# Reshaping a minibinder for a Metallibacterium phosphatase-like domain

The starting design is a three-helix minibinder of 64 residues. Its target is a beta-lactamase hydrolase-like protein from Metallibacterium that contains a phosphatase-like domain, and the sequence used here may cover just one domain.

Starting design: SIEEMKRSVDELEAELSRLEREKASPAAFKALQKKMQATHKRIVGKNAELLKEVEELIFELDRQ

Target: MTTCAPRCIEGRLYCMGQPEHADLQALARKGVRRVINLRPHSELDWDEAACAATCGLEYVNIPVATPADLDRAHATALHEALQGDAPVLVHCGSANRVGALLALVATWEWGHPPEVALELGRSAGLAALEPAVRVRLGLPLD

Predicted structure:
Amino acid sequence: MTTCAPRCIEGRLYCMGQPEHADLQALARKGVRRVINLRPHSELDWDEAACAATCGLEYVNIPVATPADLDRAHATALHEALQGDAPVLVHCGSANRVGALLALVATWEWGHPPEVALELGRSAGLAALEPAVRVRLGLPLD
Amino acid sequence: SIEEMKRSVDELEAELSRLEREKASPAAFKALQKKMQATHKRIVGKNAELLKEVEELIFELDRQ
């Protein structure tokens, strides 16, 4: 059984929680060539880098473990890892950290207004971490 | 007051620990998540140290 289906933004950016081997194979068949994992190695129960390699995928780890990691440096690292023409997978445990960091990238790297960036984060999986994102983007916490 | 906010944060941490020990339902964790978000909202702009503590709890719960 696979986890819930990945969210796809503009046919290029796939966002999801922790994939299984079959998810990586399916995404590779859809043209994905890079996996960006936001989970620290200590959170993983498998050798994901080795699995990605067997699927022909480049593997990048940008660990986001604590709220302090929701900062400019990690947003820049994600922005740089997203470069290229091929579709990319970005994942964490539940997609929450993916949505959070992507919202920061959208404002801090791509120049989107904070409200637009927040909505992009939500479409990528942002849920429980939204208050932390709102604080960093200067948005009210309704 | 700061003392009231600190008490609220301490209660959130205790409740998270209890739910983990009891292997509580997803609904119980979702209810706690809402309490954390409400507490976060009350603390914003008032105490940076307590805000950081609440954010850490939200992160910890999200990783469950």

Helices 2 and 3 face the target. On helix 2, binder Q33, Q37 and H40 lie along target A128 and P131, while binder K41 and the loop residue V44 reach target L141. On helix 3, binder F59 nestles among target residues including P67, L70 and L129, and binder D62 hydrogen-bonds to target S94 and N96. Binder E55 and R63 form salt bridges with target R136 and E43, respectively.

All structures and outcomes here are computational predictions, and none has been measured. Each candidate is compared with the reference, meaning the best design so far.

## N47S

Problem: What happens when N47S shortens a side chain in the loop before helix 3?

Solution: The predicted effect is negative, so N47 stays. It has no steady target contact, yet the candidate cannot be placed confidently. The contacts do not explain why.

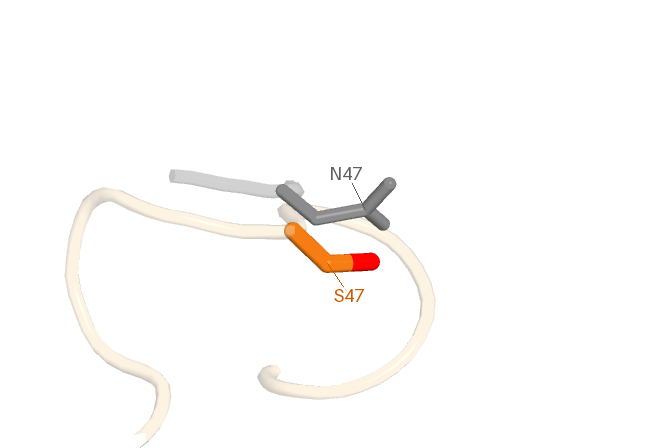
N47S, with the old side chain gray and the new one orange; target residues, blue in other close-ups, are too distant to appear. Dashes in these pictures mark polar contacts in a single prediction; only those that persist from model to model count as bonds in the text.

## D62T

Problem: How does D62T, removing a charge near the end of helix 3, fare?

Solution: Predicted affinity rises, and this candidate becomes the reference. Aspartate hydrogen-bonds to target S94 and N96, whereas threonine bonds to S94 through its backbone and rests against target N96 and L129. Its methyl group may suit the leucine. Elsewhere, binder Q37 gains a hydrogen bond to the backbone of target A127, and binder I58 meets target A128 and L129, suggesting a closer overall fit.

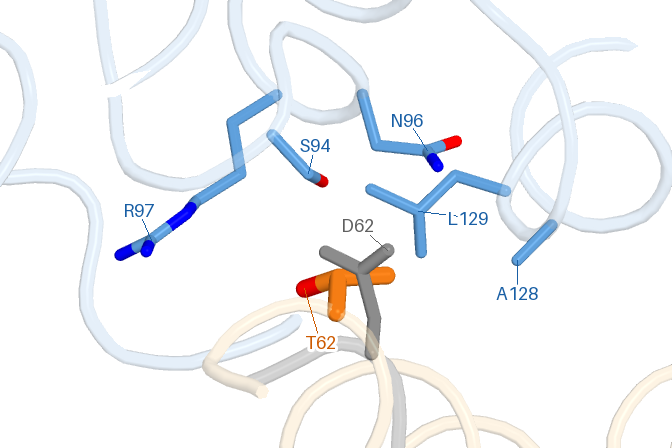
D62T beside target S94, N96, R97, A128 and L129.

## E3A

Problem: Does trimming a helix 1 glutamate with E3A matter?

Solution: The substitution is predicted to be harmless, but is not kept. Neither side chain makes lasting contact with the target.

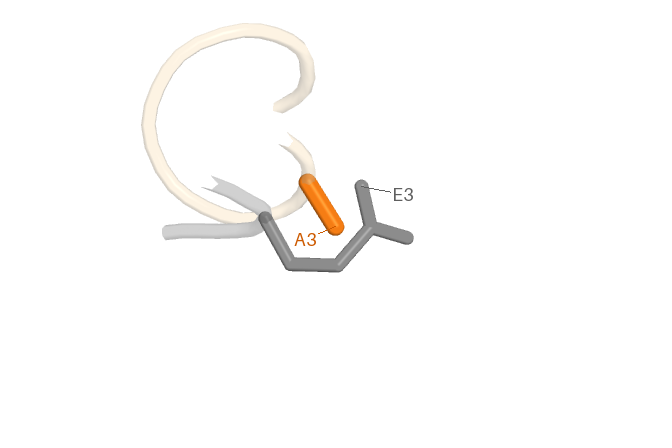
E3A, with no target residue near enough to draw.

## K41M+E55M+R63N

Problem: What does neutralizing three charges with K41M+E55M+R63N do?

Solution: Predicted affinity falls sharply, and the reference stands. There, binder K41 touches target D142, while binder E55 and R63 pair with target R136 and E43. Neutral replacements cannot make those salt bridges, which may be why no reliable pose emerges. This candidate cannot separate the three effects.

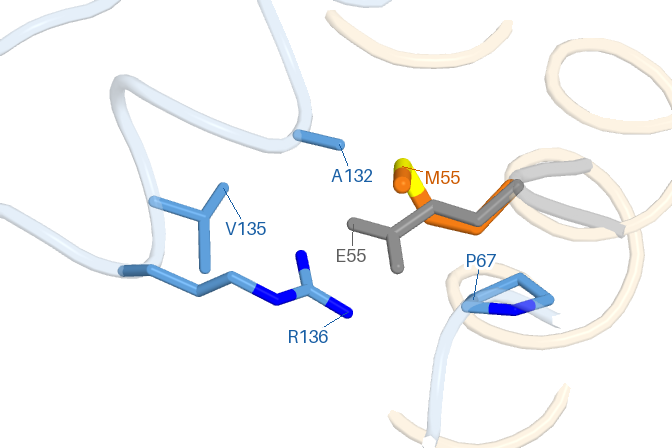
E55M laid onto the earlier pose, near target P67, A132, V135 and R136.

## E56D+F59Q+R63D

Problem: How does helix 3 respond to E56D+F59Q+R63D?

Solution: The candidate comes out far behind in the prediction and is dropped, with its placement uncertain. E56D shortens a side chain touching target P67, F59Q puts a polar amide into a largely nonpolar patch, and R63D swaps the partner of target E43 for a like charge. Any of these could contribute.

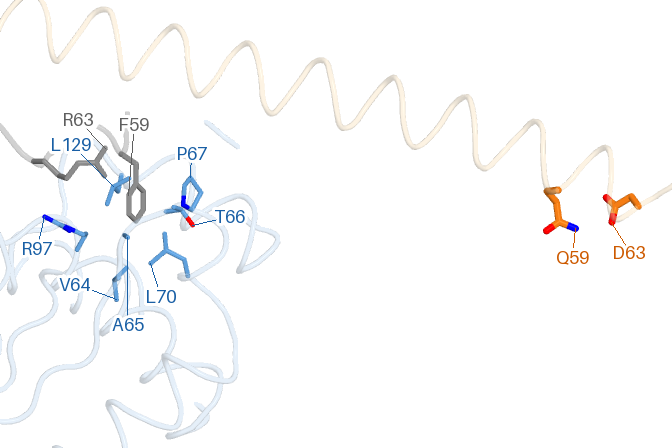
F59Q+R63D laid onto the earlier pose, with target A65, P67, L70, R97 and L129.

## Q33W+H40F+I58N

Problem: What follows when Q33W+H40F+I58N alters both interface helices?

Solution: The combination is predicted to be very damaging and is discarded. In the reference, binder Q33 touches target A128, binder H40 touches target P131 and L141, and binder I58 covers target A128 and L129. The candidate has no dependable pose. Crowding by tryptophan or lost nonpolar packing at position 58 are possible causes, though neither is isolated.

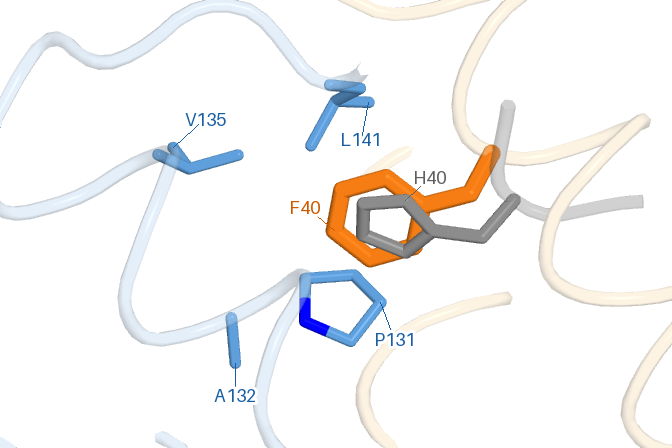
H40F near target P131, A132, V135 and L141.

## E55Y

Problem: What is the effect of E55Y, an aromatic ring replacing an acid on helix 3?

Solution: The predicted effect is strongly negative, so E55 remains. Glutamate lies against target P67 and A132 and pairs with target R136. Tyrosine is larger and uncharged, and either property could explain why the model finds no convincing arrangement.

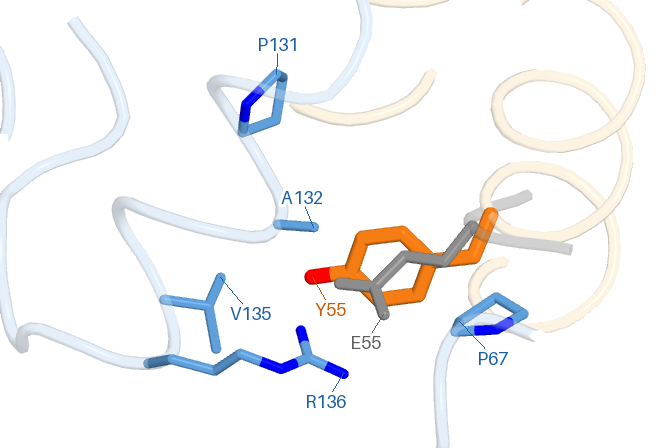
E55Y with target P67, P131, A132, V135 and R136.

## Q33I

Problem: How does Q33I, a branched nonpolar substitution on helix 2, compare?

Solution: Predicted affinity falls steeply, and Q33 is retained. Glutamine rests on target A128, but with isoleucine the binder's position becomes uncertain. Branching close to the backbone may fit poorly against this target loop, although so modest a contact hardly explains the size of the drop.

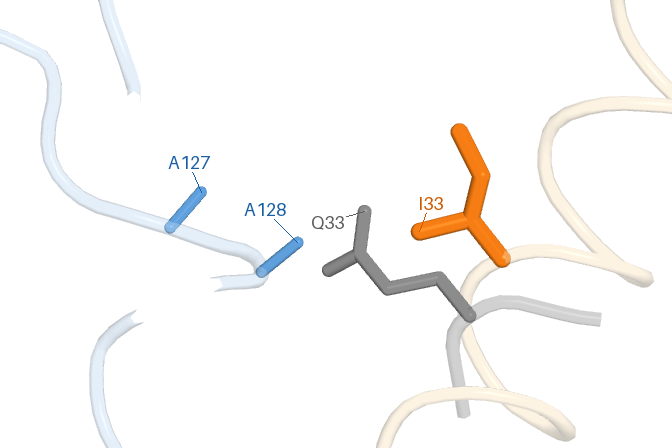
Q33I laid onto the earlier pose, beside target A127 and A128.

## H40Y

Problem: What comes of enlarging a helix 2 ring with H40Y?

Solution: The substitution is predicted to be helpful and joins D62T in the reference. Tyrosine keeps histidine's contacts with target P131 and L141 and also reaches target V135. The larger ring probably covers this nonpolar surface more fully.

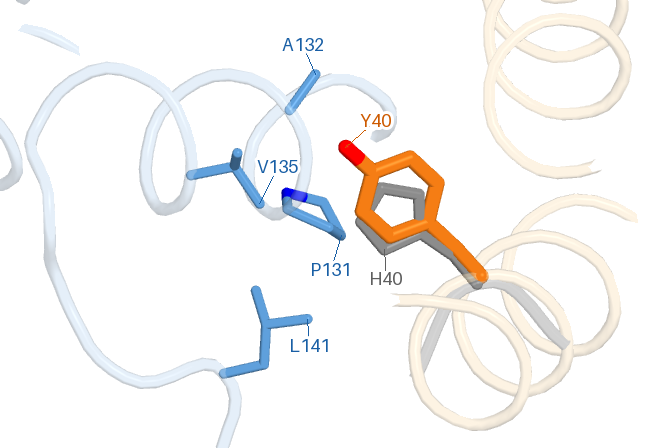
H40Y against target P131, A132, V135 and L141.

## I58M

Problem: Does side-chain shape matter when I58M puts methionine on helix 3?

Solution: This candidate comes out ahead in the prediction and is carried forward. Isoleucine touches target A128 and L129, whereas methionine reaches target P131 instead. Binder Y40 also picks up target A132. The longer, flexible chain may let both helices settle around the same patch.

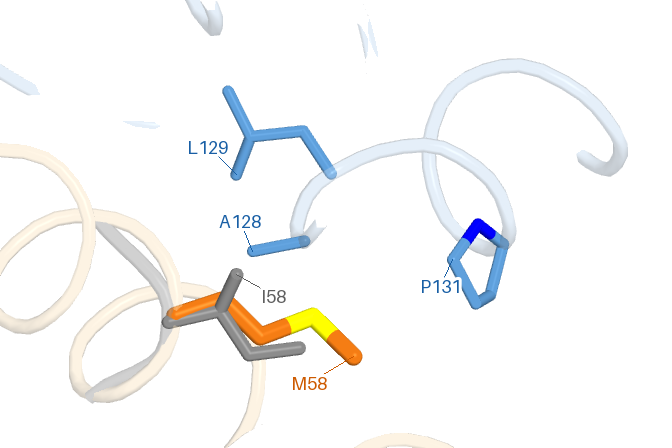
I58M near target A128, L129 and P131.

## K52T+F59I+T62D

Problem: Where does K52T+F59I+T62D, all on helix 3, leave the design?

Solution: The combination is predicted to be advantageous and becomes the reference. Binder T52 just grazes target P67, where lysine had no steady contact. Binder I59 keeps most of phenylalanine's neighbors but loses target V64 and L70, and binder M58 adds target A128 and L129.

The restored D62 gives up threonine's contact with target L129. It now hydrogen-bonds to the backbone of target G93, S94 and N96 and to the S94 side chain, and forms a salt bridge with target R97. Backbone amides beside an arginine are a classic home for a carboxylate. Since threonine was favored earlier, aspartate's value may depend on its surroundings, perhaps the smaller residue at 59. No single substitution can take the credit.

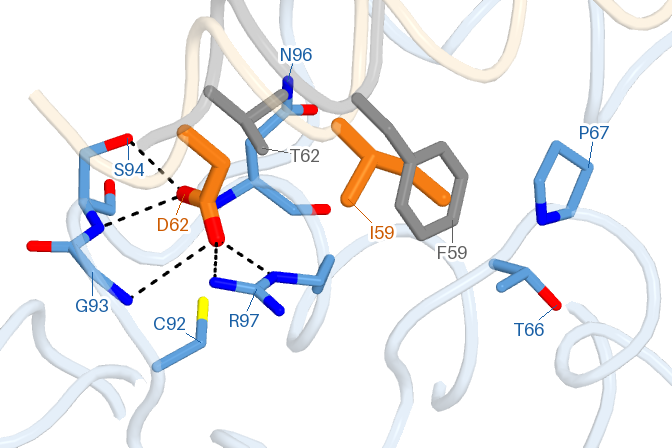
F59I+T62D with target T66, P67, C92, G93, S94, N96 and R97.

## E55M

Problem: What does E55M do on its own?

Solution: It is predicted to be highly harmful and is rejected. No trustworthy pose remains. Methionine could in principle pack against target P67 and A132 as glutamate does, but it cannot form the salt bridge with target R136. Together with E55Y, this points to charge as the important property.

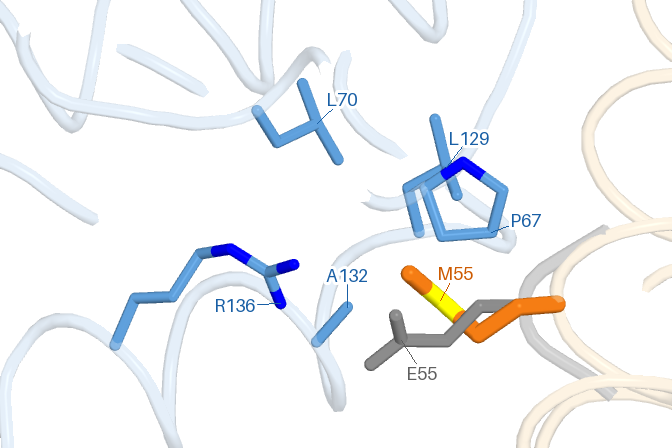
E55M near target P67, L70, L129, A132 and R136.

## V44H

Problem: How does V44H, in the loop after helix 2, affect the design?

Solution: Predicted affinity is about level, so V44 stays. Histidine keeps valine's contact with target L141 and adds target V135, a reminder that an extra contact need not bring a gain.

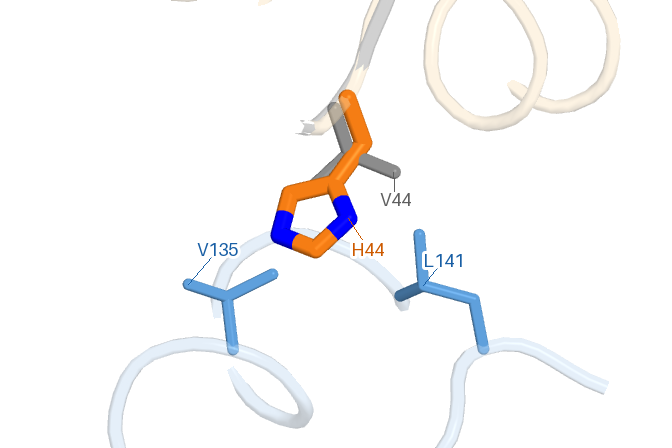
V44H beside target V135 and L141.

## S8A

Problem: What does S8A, a helix-favoring substitution in helix 1, change?

Solution: The predicted effect is neutral, and the reference is unchanged. Neither serine nor alanine steadily engages the target.

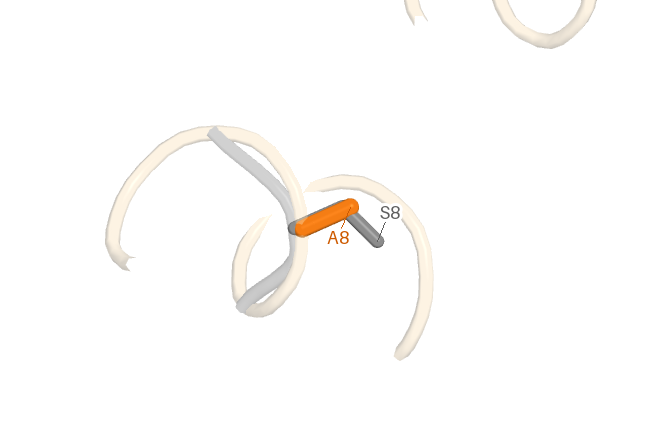
S8A, with no target residue in drawing range.

## A48P

Problem: What happens when A48P introduces proline at the start of helix 3?

Solution: Proline is predicted to be tolerated, with no clear gain, and is not adopted. Neither residue holds a target contact. Proline often fits a helix's first turn, which may explain the tolerance.

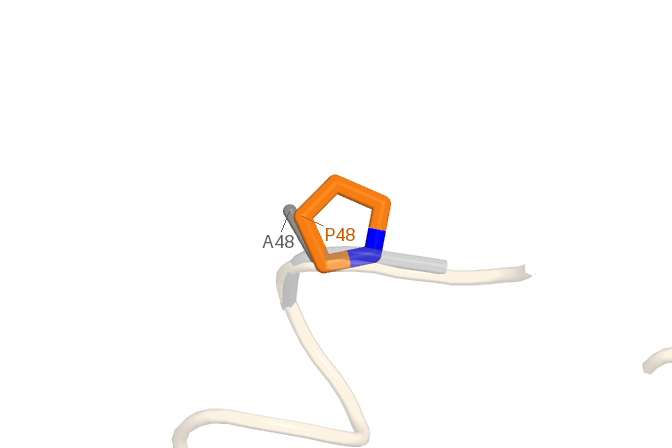
A48P, with no target residue close enough to show.

## Q33A

Problem: How does cutting glutamine back to a methyl group with Q33A turn out?

Solution: The candidate roughly ties in the prediction, and Q33 stays. Alanine still touches target A128 but loses target A127, and binder R63 loses its hydrogen bond to the backbone of target A65. Glutamine thus seems dispensable, suggesting that isoleucine's trouble is its shape.

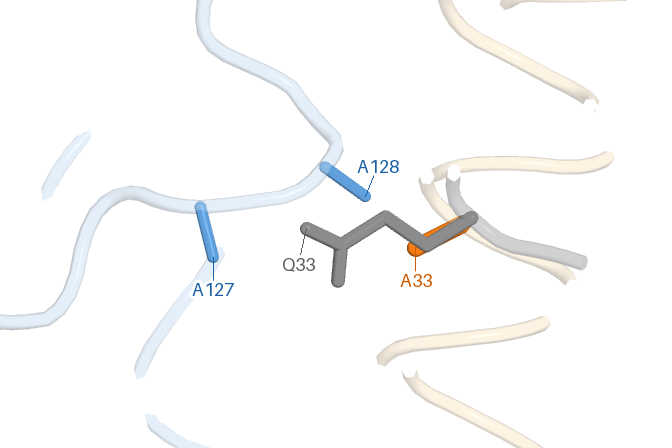
Q33A beside target A127 and A128.

## The final design: H40Y+K52T+I58M+F59I

The best design has a confidently modelled interface and comes out far ahead of the start in the prediction. Position 62 ends as it began, as aspartate.

Final design: SIEEMKRSVDELEAELSRLEREKASPAAFKALQKKMQATYKRIVGKNAELLTEVEELMIELDRQ

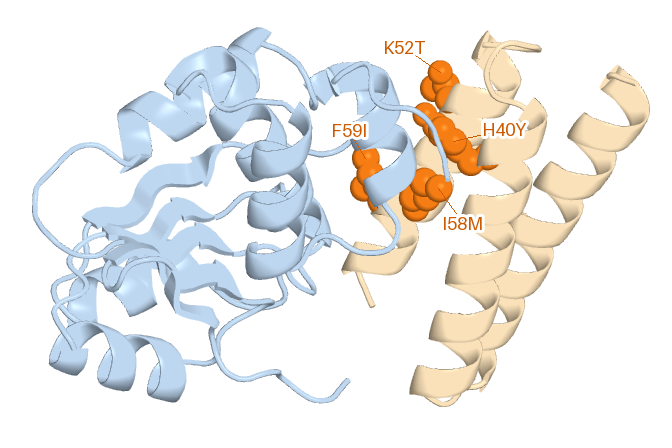
The final complex, with the target pale blue, the binder pale orange and side chains that differ from the start as orange spheres.

## What this target wants

The predictions favor nonpolar packing flanked by matched charges. The packing comes from tyrosine at binder position 40 over target P131, A132, V135 and L141, a flexible methionine at 58 against target A128, L129 and P131, and a hydrophobic residue at 59 between target P67 and L129. Binder Q37, never varied, adds hydrogen bonds to the target backbone.

Among the charges, the best supported is glutamate at 55, facing target R136. Aspartate at 62 suits the target's G93 to R97 stretch in the final setting, although threonine is preferred in the starting one. Arginine at 63 complements target E43, but its replacements appear only in combinations.

The predictions argue against removing the charge at 55, placing isoleucine at 33 or putting serine in the loop at 47. More tentatively, they discourage polar residues at 58 and 59, a bulky ring at 33, and a neutral or acidic residue at 63.